Substitutions in a minibinder against a GspG domain protein

The target is the type II secretion system protein GspG C-terminal domain-containing protein from an unclassified Hymenobacter.

Target sequence: MIPVWQWQDTTTKRRADTIIQQLTIYQKQHGHYPDSLEQLVPQQLTKVPSTAKGLLHGRPFIYKIHFHQPDSANALANQNYSIQYYSGTMVEASYDSRSRKWHYDD

Starting binder sequence: MSNKELMMILYMVMDIVMDAIEDFEVMRKVRKYSKREARKVLKKGGFKSLKDLKKFLKKLFKRVLKKFGKELSPEAKELIRLLIKIFSQ

Folding the sequences together gives this model.
Amino acid sequence: MIPVWQWQDTTTKRRADTIIQQLTIYQKQHGHYPDSLEQLVPQQLTKVPSTAKGLLHGRPFIYKIHFHQPDSANALANQNYSIQYYSGTMVEASYDSRSRKWHYDD
Amino acid sequence: MSNKELMMILYMVMDIVMDAIEDFEVMRKVRKYSKREARKVLKKGGFKSLKDLKKFLKKLFKRVLKKFGKELSPEAKELIRLLIKIFSQ
Repeated sequence: MIPVWQWQDTTTKRRADTIIQQLTIYQKQHGHYPDSLEQLVPQQLTKVPSTAKGLLHGRPFIYKIHFHQPDSANALANQNYSIQYYSGTMVEASYDSRSRKWHYDD
Repeated sequence: MSNKELMMILYMVMDIVMDAIEDFEVMRKVRKYSKREARKVLKKGGFKSLKDLKKFLKKLFKRVLKKFGKELSPEAKELIRLLIKIFSQ
């Protein structure tokens, strides 16, 4: 039981890191982040990974684009993204591209 | 049963419910509300028995339907109603 939970947690974090790395590459290539994770497929990812969390199916990573100054000339350059998922046992994980930090709301 | 074991059962039931809520923002609302309600029990010494946990879960899920029913899918509501029936036995 406990080793399975460690594997799920480690695998989820590794998959999240992969997404984050590919988002960075995409932004360098295009000057903005994609509107959805599916835009990383097929060139950068074979498929959009899910978390390794969940009973029957991996719970999805939730990706959102945010703009700090939407009306500015640099609106696309000023965007950031977040990645969120339900980690189980009433814990939510959230990543912010500006801070580059994970927050776990437990 | 110990409070630790009862809390594990609570978390397993809640994971089943959370997996049935397709809208992440609705899931977040239900998660936060449910966590707040569980904390109230923990402040009073935690769950004493499986019967005590069943009473809590029945009450919790009735309130979840009342507070979030408009935002929940028919499938999620059906699951929650089934769980209420189970915890009423």

All structures and outcomes described here are computed predictions, and none has been measured.

The first step is Met27→Phe, in the binder's second helix, where methionine rests against target Tyr86. The substitution is predicted to weaken binding greatly, so the starting design remains the incumbent, the best so far. The variant has no reliable placement on the target, perhaps because a rigid ring cannot fit where the flexible chain lies.

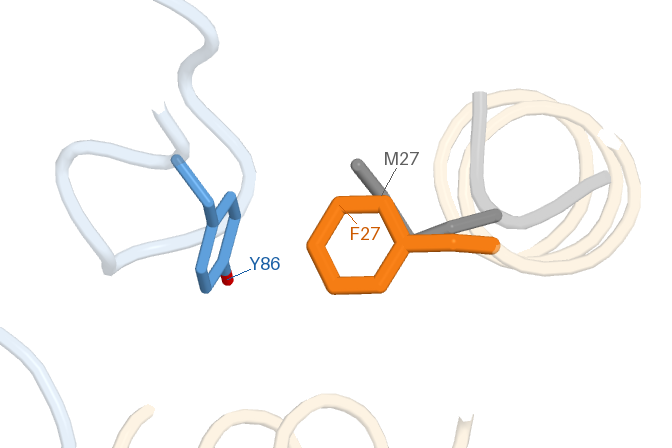
Met27→Phe is shown with target Tyr86, with the old side chain in gray, the new one in orange and the target in blue. In every panel, a dashed line is a polar contact in that particular model; the text follows the consensus of the predictions, so the two can differ.

Asp15→Ala changes a first-helix residue that hydrogen-bonds to the target's Tyr86 and Thr89 backbone and touches its Gly88. The predicted effect is strongly negative. No dependable complex emerges, plausibly because a methyl side chain can make neither hydrogen bond.

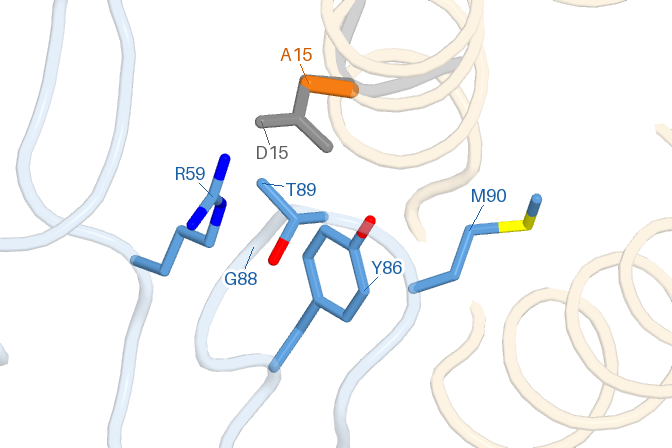
Asp15→Ala is overlaid on the incumbent's pose beside target Arg59, Tyr86, Gly88, Thr89 and Met90.

Tyr11→Gln replaces a binder ring that lies against target Thr89 and Met90. The variant is a far poorer predicted binder. Its docking is uncertain, which suggests that this target loop needs a broader, less polar surface than glutamine offers.

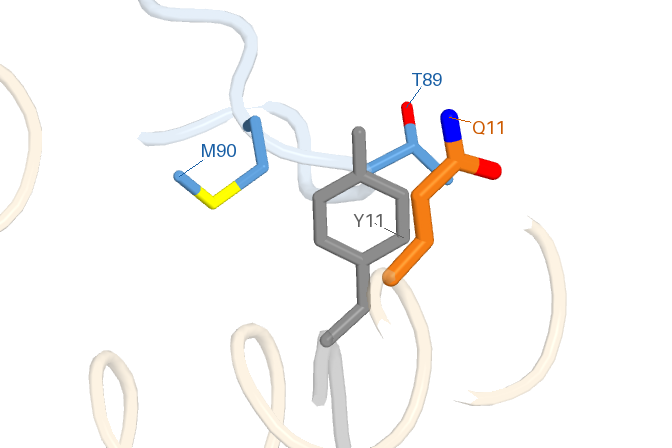
Tyr11→Gln is shown with target Thr89 and Met90.

Asp15→Glu lengthens the binder acid that bonds to target Tyr86 and Thr89. This is predicted to be very harmful, and the new contacts cannot be assigned. Charge alone seems insufficient, since an extra methylene may push the carboxylate out of line with its partners.

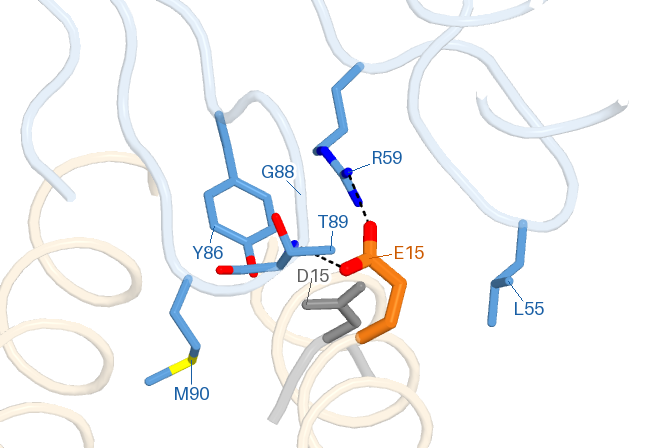
Asp15→Glu appears among target Leu55, Arg59, Tyr86, Gly88, Thr89 and Met90.

Asp15→Thr offers the same target partners a hydroxyl on a branched side chain. Predicted binding weakens sharply. No trustworthy pose results, and threonine probably cannot reproduce the reach or charge of aspartate.

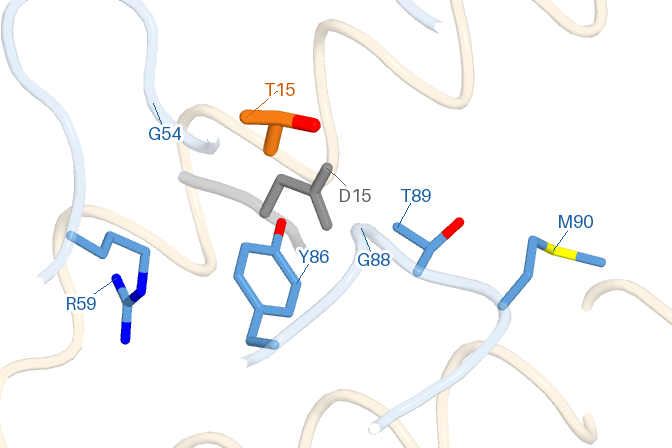
Asp15→Thr appears among target Gly54, Arg59, Tyr86, Gly88, Thr89 and Met90.

Asp15→Asn puts a neutral amide of similar shape in place of the acid facing target Tyr86 and Thr89. The predicted effect is strongly negative, and the starting design is still the incumbent. With all four replacements leaving the pose unresolved, the site appears to need both aspartate's charge and its length.

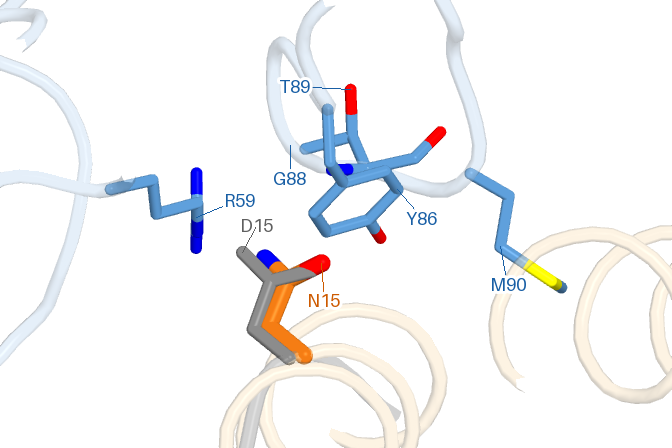
Asp15→Asn is overlaid on the incumbent's pose beside target Arg59, Tyr86, Gly88, Thr89 and Met90.

Glu25→Gln neutralizes a second-helix residue that forms a salt bridge with target Lys64. It is predicted to be harmless but brings no gain, so the incumbent stays. Glutamine only grazes the lysine, implying that the bridge itself contributes little.

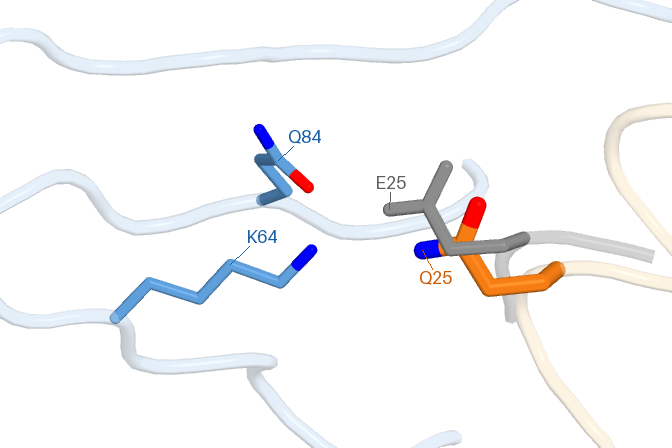
Glu25→Gln is shown with target Lys64 and Gln84.

Met27→Leu places a branched aliphatic side chain where methionine meets target Tyr86. It is predicted to strengthen binding, and the variant becomes the incumbent. Leucine keeps the tyrosine contact, while the backbone of binder Met18 gains a hydrogen bond to target Arg59 and binder Lys35 loses one to the target's Met90 backbone. Leucine may fill the space with less flexibility than methionine and less bulk than phenylalanine.

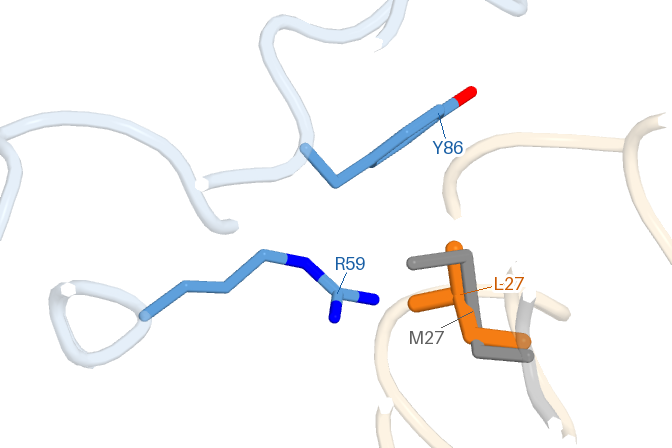
Met27→Leu is shown with target Arg59 and Tyr86.

Met14→Phe alters a first-helix residue in contact with target Met90. The result is a better predicted binder, so Phe14 is carried forward with Leu27. The ring still meets Met90, now joined by binder Ala38. Binder Asp15 settles against target Tyr86, although the recently gained bond to target Arg59 disappears. Aromatic rings pair well with methionine's sulfur, which may help seat this loop.

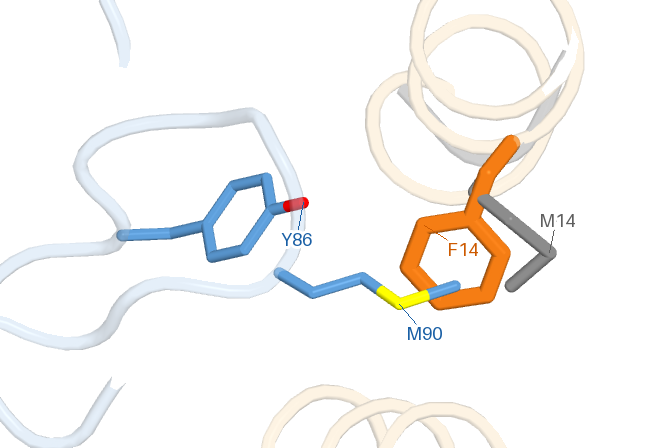
Met14→Phe is shown with target Tyr86 and Met90.

Glu78→Lys reverses a charge in the binder's fourth helix, at a position with no lasting target contact. The predicted effect is positive, and Lys78 joins the incumbent. The lysine also stays off the target, and the only added contact is between binder Asp19 and target Gly54. The contacts do not readily explain this gain.

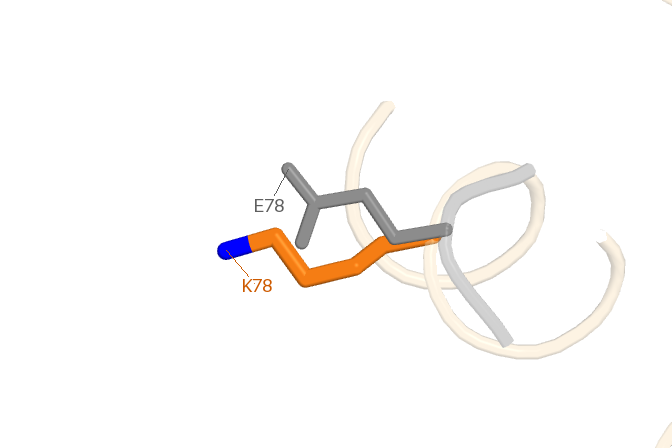
Glu78→Lys is shown with no target residue near enough to draw.

The next step, Ile16→Arg, changes a first-helix residue that leans on target Leu55. Predicted binding is essentially unchanged, and isoleucine is retained. Arginine still touches Leu55 but brings its positive charge near target Arg59, which gains a salt bridge with binder Asp15. Binder Met8 loses target Trp5, and binder Asp19 loses its hold on the target's Gly54 and Leu55 backbone. These shifts may roughly cancel.

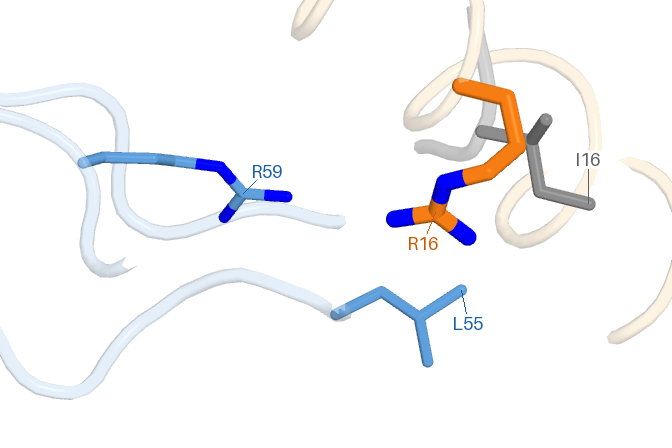
Ile16→Arg is shown with target Leu55 and Arg59.

Glu25→Met swaps the binder acid paired with target Lys64 for a hydrophobic chain. It is predicted to be very harmful and is dropped. Methionine scarcely reaches the lysine, and despite new polar contacts elsewhere, binder Met8 and Ala38 part from target Trp5 and Met90, respectively. Glutamine gives up the same bridge harmlessly on an earlier incumbent, so lost polarity is a likelier cause than lost charge.

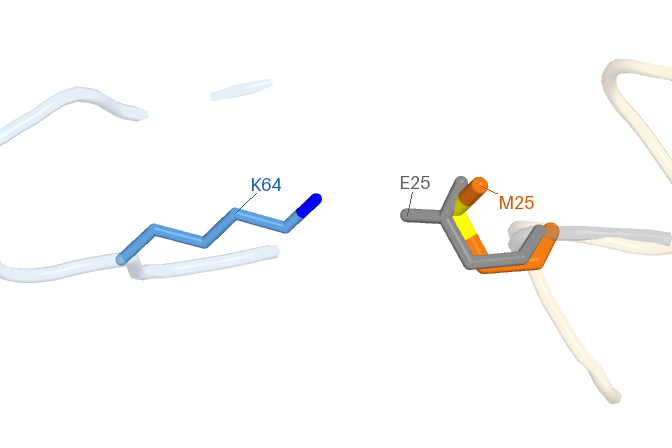
Glu25→Met is shown with target Lys64.

Arg31→Asn shortens a second-helix residue that touches target Tyr86, Met90, Glu92 and Asp105, bonding to the Met90 and Asp105 backbones and pairing with the latter's charge. The predicted effect is neutral, so the incumbent stands. Asparagine keeps the Met90 contacts and hydrogen-bonds to Glu92, while binder Lys35 trades its backbone bond from target Asp106 to Met90. The rearranged network seems to make up for what is lost.

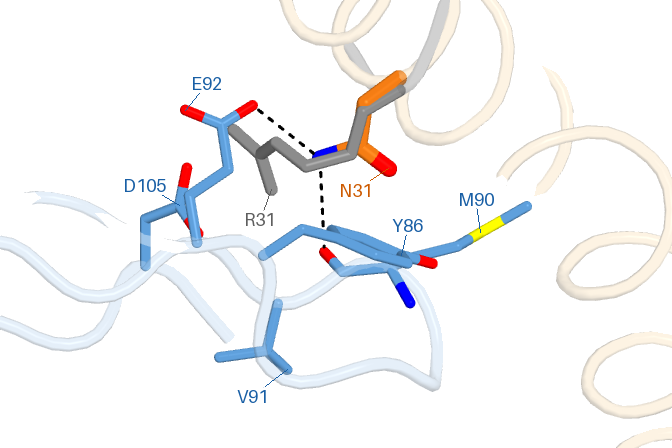
Arg31→Asn appears among target Tyr86, Met90, Val91, Glu92 and Asp105.

Lys35→Asn replaces a binder residue that lies along target Met90, bonds to the backbones of target Asp105 and Asp106, and forms a salt bridge with Asp105. It is predicted to weaken binding and is not kept. Asparagine retains only Met90, and binder Ile16 and Asp19 lose their packing against target Leu55. A short, neutral side chain probably cannot hold the target's acidic chain end.

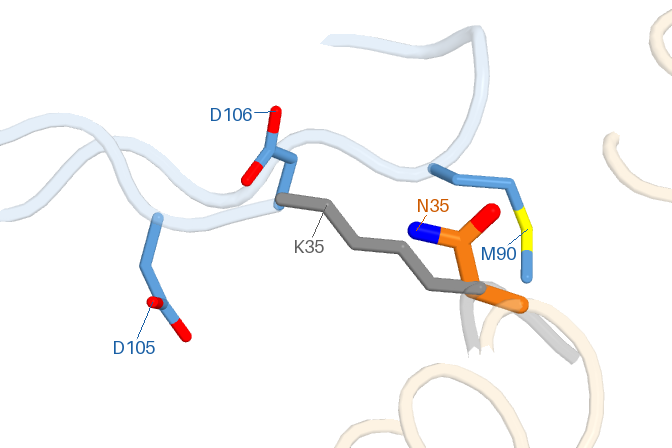
Lys35→Asn is shown with target Met90, Asp105 and Asp106.

Phe24→Ser removes a second-helix ring that spans Ile62, Gln84, Tyr85 and Glu92 on the target's strands. The variant is a poorer predicted binder and is set aside. Serine reaches only Ile62, and a new contact between binder Leu10 and target Met90 apparently cannot compensate for the uncovered surface.

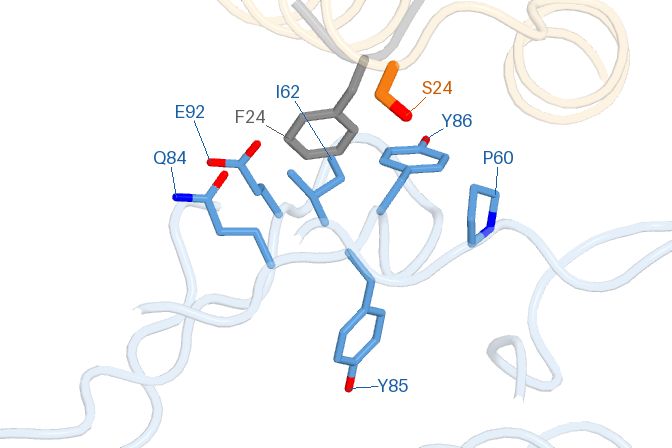
Phe24→Ser appears among target Pro60, Ile62, Gln84, Tyr85, Tyr86 and Glu92.

Phe24→Lys exchanges the ring on that same target patch for a long, charged chain. The predicted effect is strongly negative, leaving the incumbent in place. No credible complex is obtained. Beyond losing the ring, lysine may pay for burying a charge near target Ile62 and Lys64, which could explain why it fares worse than serine.

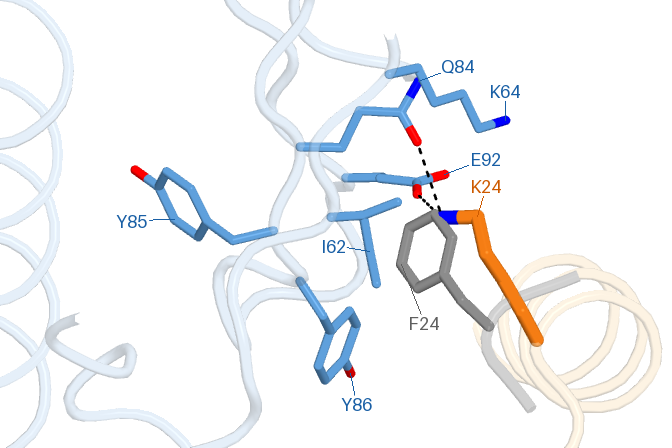
Phe24→Lys appears among target Ile62, Lys64, Gln84, Tyr85, Tyr86 and Glu92.

The best design overall carries Met14→Phe, Met27→Leu and Glu78→Lys. It is a far better predicted binder than the starting design, and its interface is modelled with confidence.

Final binder sequence: MSNKELMMILYMVFDIVMDAIEDFEVLRKVRKYSKREARKVLKKGGFKSLKDLKKFLKKLFKRVLKKFGKELSPEAKKLIRLLIKIFSQ

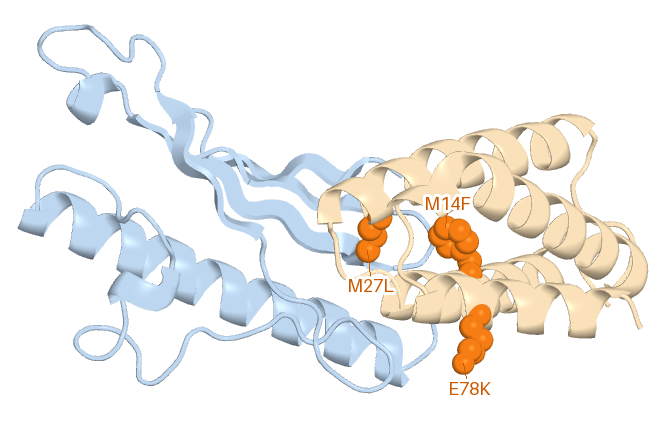
The whole final complex is shown with the target in pale blue, the binder in pale orange and the substituted side chains as orange spheres.

The predictions favor a binder whose first two helices close around target Tyr86 and the loop bearing Thr89 and Met90. Binder position 15 calls for aspartate to hydrogen-bond there, and even its closest relatives do not stand in for it. Around it, the preferred binder residues are aromatic at 11 and 14 against target Met90, leucine at 27 against target Tyr86, and phenylalanine at 24 across the target's strands.

Among the binder's charged positions, the predictions favor a long, positive side chain at 35 for target Asp105 and Asp106, and lysine at 78 for reasons that remain unclear. There is some freedom elsewhere in the binder: 16 accepts isoleucine or arginine, 25 glutamate or glutamine, and 31 arginine or asparagine. The changes to avoid, by these predictions, are replacing Asp15, removing the ring at 11 or 24, putting a ring at 27, making 25 hydrophobic, and making 35 short and neutral.